Engineer: A phenylalanine sits just before an aspartate on one strand of our target, a DUF4384 domain-containing protein from Rhodopseudomonas palustris.

The target sequence is: MSVKGPLAAVALCCCLTATVHAQERTNAREVNPDQRQSGVALSLQLKVRDGNGFKSVCDGDCDRDLGKLPIGSQVAVCFKATADGYATVWNMDRNGGFDLIYPNKYSHKGNARGAAVKADTTTCIGEDNNFKLLVGPPAGLSQVYLHWTRTEAEQINPADYPVIGRDARSSPSYASTTLRYNAEQKK

The starting 66-residue minibinder is: MKKVKISRGSKGPAFEFEFPDEYEPTHYYDEEEDAYFLRLESEDETRIYRLTFDDDDYLISMRRVN

How do they meet?

Analyst: The structures and binding effects here are all predicted, and none is measured. The binder's sixth strand pairs with that target strand, backbone to backbone: M62 with the target's F98, and I60 with its L100. Between them lies the target's D99. The binder's second strand rests against the target's N157 and A159.

Engineer: On that second strand, F15 packs against the target's N157. What does F15→H do to the bound state?

Analyst: It is predicted to be stabilised, so this mutant becomes the baseline. H15 keeps the contact, and the binder's D54 now touches the target's N111. A smaller, polar ring may suit an asparagine neighbour better.

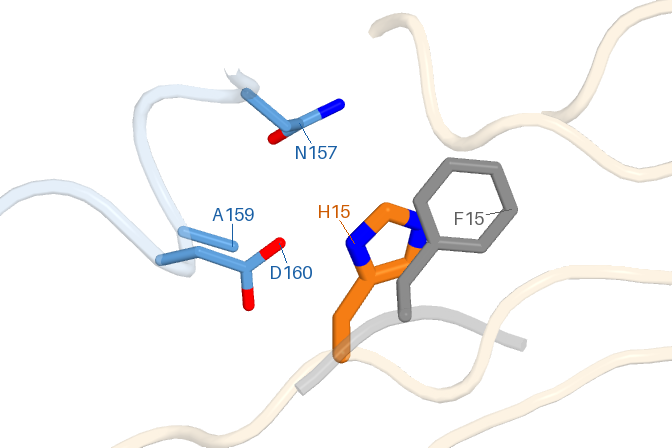
F15→H near the target's N157, A159 and D160, with the old side chain gray, the new one orange and target residues blue. Each close-up shows one of several predicted models, with close polar atoms joined by dashes; only those that persist from model to model count as bonds in the text.

Engineer: The binder's F17 touches A159, D54 meets N111 and salt-bridges R113, L59 contacts F98 and N157, and R64 touches N95. How does binding shift, if at all, with F17→L + D54→N + L59→K + R64→L?

Analyst: Sharply downward in the prediction, with no reliable bound arrangement. Removing D54's charge or putting lysine beside the target's F98 could hurt, but the edits cannot be separated.

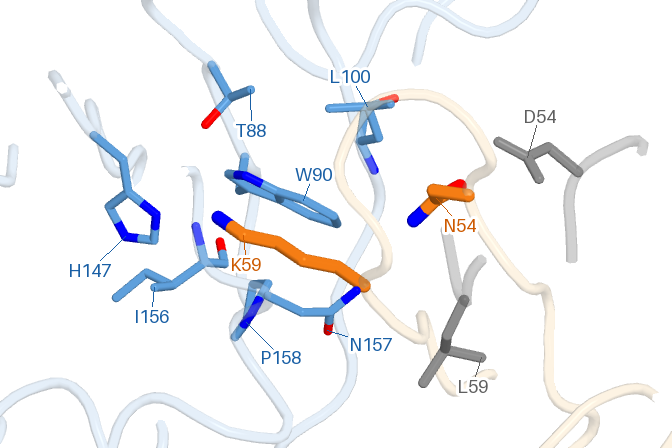
L59→K + D54→N laid onto the baseline pose, near the target's W90, L100 and N157.

Engineer: The binder's loop residue D56 hydrogen-bonds to the target's N111. Will D56→A bind better or worse?

Analyst: Far worse, as modelled. Alanine still touches N111 but cannot make that hydrogen bond. The binder moves, and its D54 and R63 lose packing against N111 and D99. The aspartate probably helps position this loop.

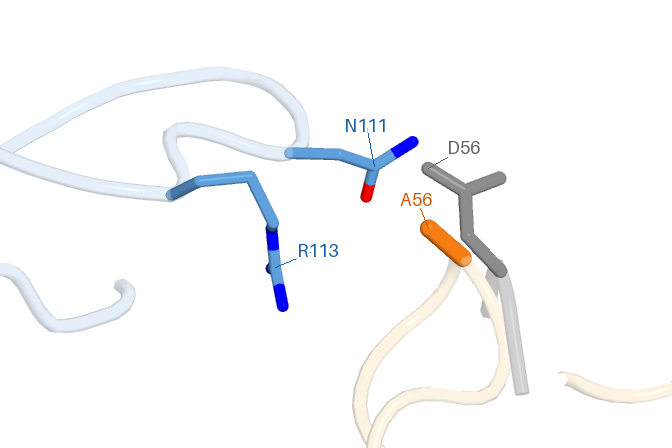
D56→A beside the target's N111 and R113.

Engineer: The binder's F17 rests on A159, in a target helix. Predict the consequence of F17→Y for engagement.

Analyst: Stronger engagement is expected, and the edit joins the baseline. Tyrosine stays on A159 as the pose shifts, while the binder's R63 loses packing on D99 but keeps its salt bridge. The hydroxyl has no evident partner, so the contacts leave the gain unexplained.

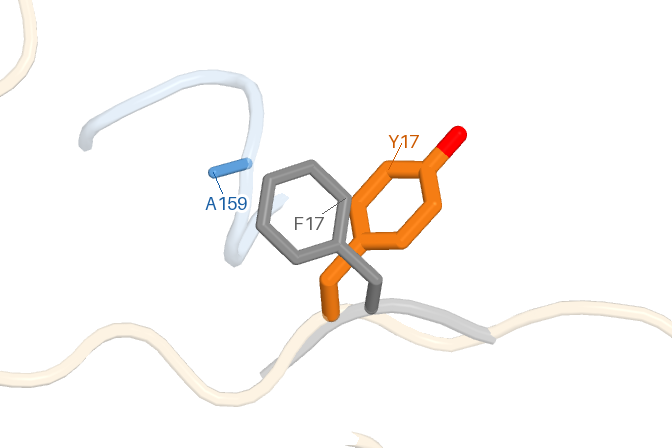
F17→Y beside the target's A159.

Engineer: The binder's Y49 hydrogen-bonds to N95's backbone, D54 touches N111, L59 contacts F98 and N157, and I60 pairs with L100. How would binding shift with Y49→W + D54→Q + L59→F + I60→V?

Analyst: It would likely weaken greatly, as no dependable pose emerges. Tryptophan lacks tyrosine's hydroxyl, phenylalanine adds bulk and valine offers L100 less surface. Any of the edits might be responsible.

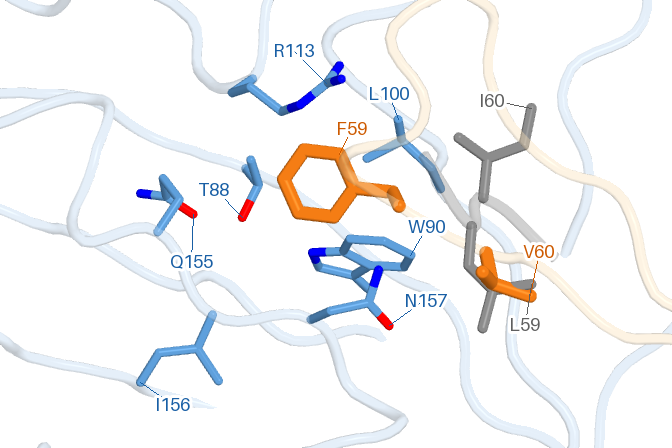
L59→F + I60→V laid onto the baseline pose, near the target's W90, L100 and N157.

Engineer: The binder's H15 now lies against N157, A159 and D160, hydrogen-bonding to D160. What is the expected outcome of H15→L?

Analyst: Diminished binding is predicted. Leucine touches the target's P162 instead, and the binder slides: E16 loses its backbone bond to D160, Y17 trades A159 for F98, and Y58 trades N157 for I156. Histidine outperforms both leucine and phenylalanine, suggesting this patch prefers a polar side chain.

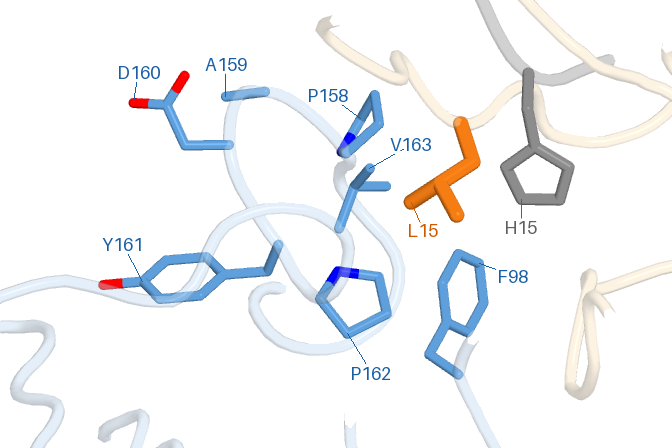
H15→L near the target's A159, D160 and P162.

Engineer: With H15 at D160, L59 at F98, I60 at L100 and R63 salt-bridging D99, what does H15→M + L59→V + I60→K + R63→Y do to the bound state?

Analyst: It is heavily destabilised in the model, with no convincing pose. The mutant removes side-chain partners for the target's D160 and D99 and puts a charge by its L100. Each is a plausible cost, but none is isolated.

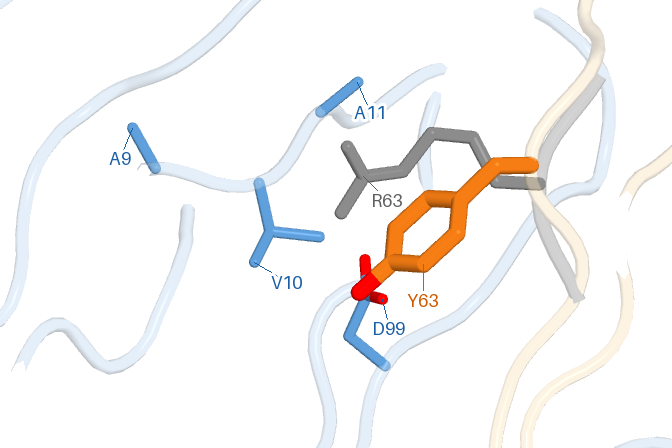
R63→Y laid onto the baseline pose, near the target's A9, V10, A11 and D99.

Engineer: The binder's D56 still hydrogen-bonds to N111. How does binding shift with D56→A now that the baseline has Y17?

Analyst: Steeply downward, by prediction. This time the binder finds no settled position, so the loop apparently needs its aspartate in this background too.

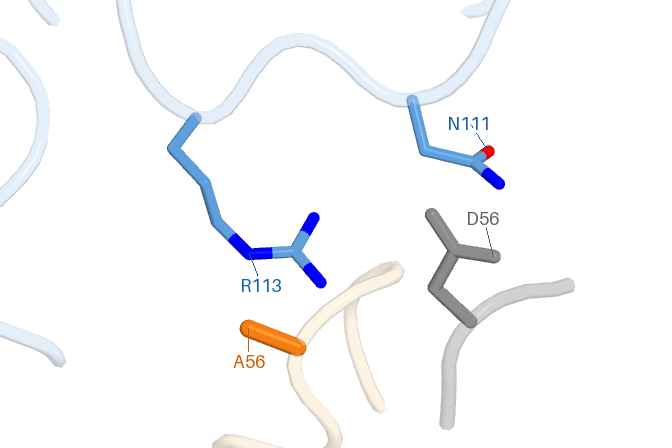
D56→A laid onto the baseline pose, beside the target's N111 and R113.

Engineer: R63, on the binder's pairing strand, salt-bridges the target's D99. Will R63→M alone bind better or worse?

Analyst: Far worse, the model says, and it cannot place the binder with confidence. Methionine is long but uncharged, so the lost charge pair is the likely cause. That could also account for the mutant containing R63→Y.

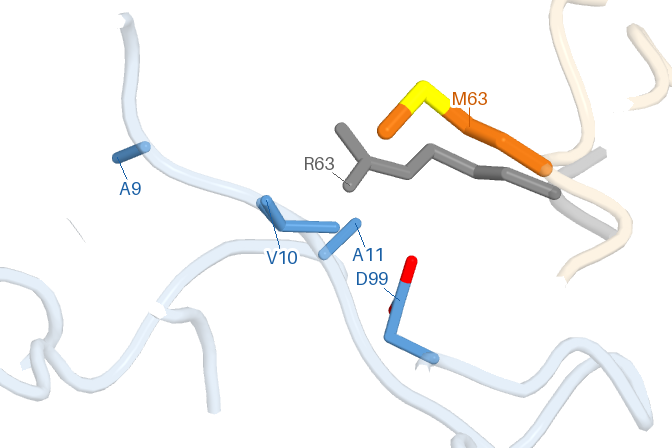
R63→M laid onto the baseline pose, near the target's A9, V10, A11 and D99.

Engineer: The binder's E16 hydrogen-bonds through its backbone to the target's D160. What does E16→W mean for engagement?

Analyst: Essentially no change is predicted, so the baseline stays. Tryptophan keeps the bond, presumably because a backbone contact asks little of the side chain.

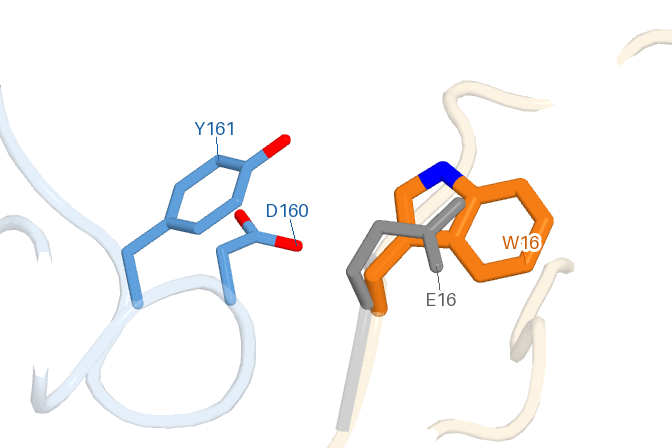
E16→W near the target's D160 and Y161, with the old binder laid onto the new pose.

Engineer: The binder's E18 now rests against the target's V163. How would binding shift with E18→L?

Analyst: It is expected to stay about level, and the edit is not kept. Leucine still touches V163, but the pose moves. The binder's R47 and D54 gain hydrogen bonds to the backbones of N95 and A112, and I60 reaches A112. H15 loses its contacts with N157 and A159 and its bond to D160. Gains and losses may cancel.

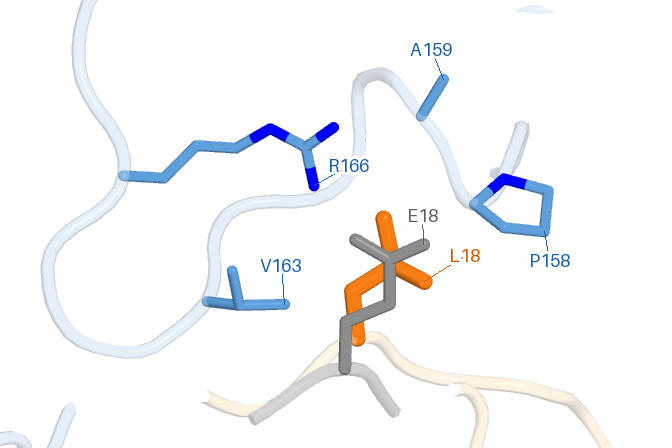
E18→L near the target's V163 and R166, with the old binder laid onto the new pose.

Engineer: The binder's loop residue D54 touches the target's N111. What outcome is expected for D54→W?

Analyst: Greatly diminished binding is predicted. Tryptophan spreads over the target's L100, P103, N104, K105 and A112, but the binder shifts, Y17 leaves A159, and D56 loses its bond to N111. The large ring seems to gain contact by displacing the rest of the interface.

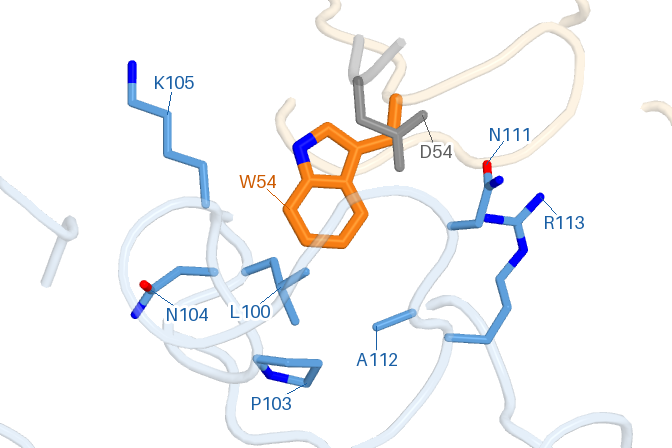
D54→W among the target's L100, P103, N104, K105 and A112.

Engineer: Back at the binder's D56, which hydrogen-bonds to N111, what does D56→Y do to the bound state?

Analyst: It is computed to be severely destabilised, leaving no trustworthy pose. Since both small alanine and bulky tyrosine fare badly as single edits, losing the aspartate probably matters more than size.

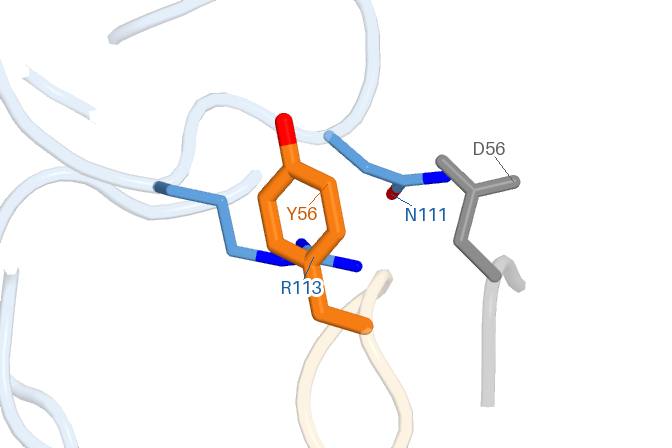
D56→Y laid onto the baseline pose, beside the target's N111 and R113.

Engineer: The binder's E16 bonds to D160, F19 has no lasting target contact, D56 bonds to N111, and Y58 touches R113 and N157. How does binding shift with E16→K + F19→V + D56→A + Y58→Q?

Analyst: Upward in the prediction, and the whole set enters the baseline. K16 keeps the backbone bond, V19 still makes no lasting contact, A56 only grazes N111, and Q58 rests on A112. The pose shifts, and the binder's S61 loses its bond to F98's backbone. Lysine might suit the acidic D160, or glutamine might let the loop resettle, but no edit can be credited individually. The cost of D56→A evidently depends on the surrounding sequence.

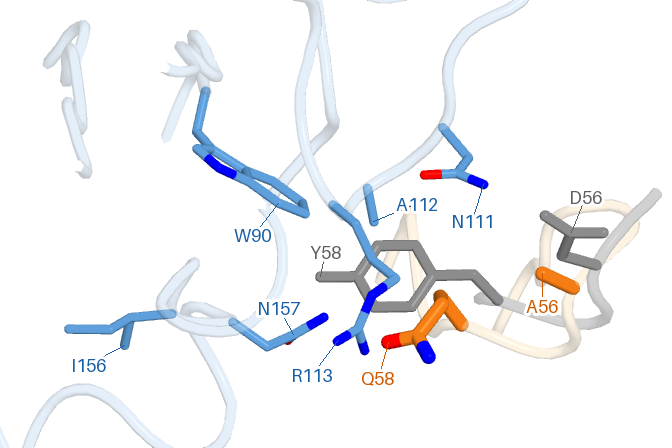
Y58→Q + D56→A near the target's N111, A112, R113 and N157.

Engineer: S61, on the binder's pairing strand, touches and hydrogen-bonds to the target's D99. Will S61→F bind better or worse?

Analyst: Far worse, according to the model, which finds no credible pose. Phenylalanine removes the hydroxyl and probably crowds the aspartate.

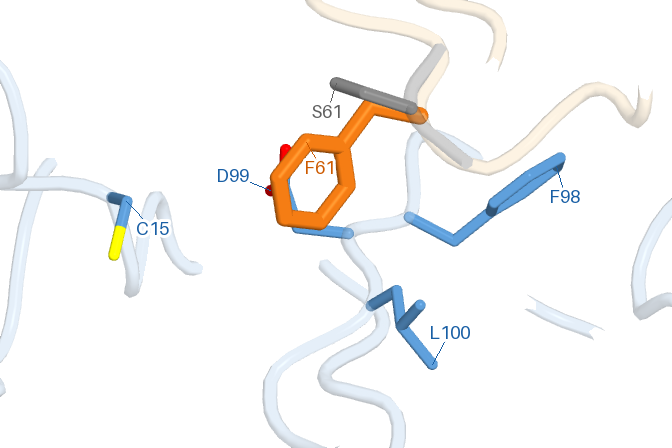
S61→F laid onto the baseline pose, near the target's F98, D99 and L100.

Engineer: Which design comes out best?

Analyst: The one carrying F15→H + E16→K + F17→Y + F19→V + D56→A + Y58→Q. It has a confidently modelled interface and is predicted to bind far better than the start.

Its sequence is: MKKVKISRGSKGPAHKYEVPDEYEPTHYYDEEEDAYFLRLESEDETRIYRLTFDDADQLISMRRVN

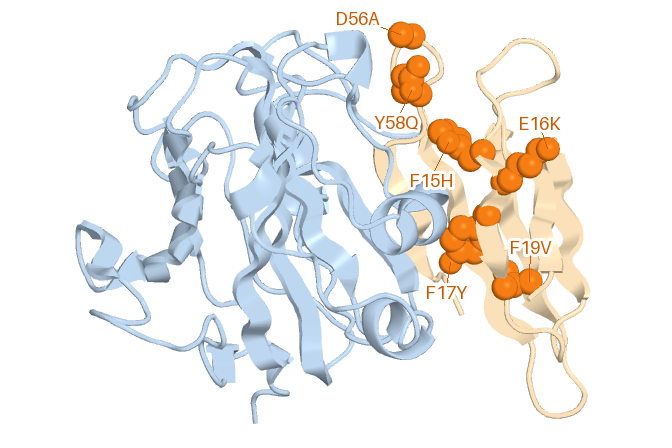
The final complex, with the target pale blue, the binder pale orange and side chains that differ from the start as orange spheres.

Engineer: So what does this target want from a binder?

Analyst: The predictions favor a strand paired with the target's F98 to L100, with the binder's small, polar S61 and positive R63 serving D99. Hydrophobic L59, I60 and M62 cover F98 and L100, and Y49 and R64 meet N95, though none of these is tested alone.

Near the target's N157 to D160, they favor histidine at binder position 15 and tyrosine at 17, while 16 and 18 appear more tolerant. By its N111 and A112, they favor a compact aspartate at 54, with alanine at 56 succeeding only alongside K16, V19 and Q58.

They argue against bulky rings at binder positions 54, 56 and 61, leucine at 15, and removing the positive charge opposite the target's D99.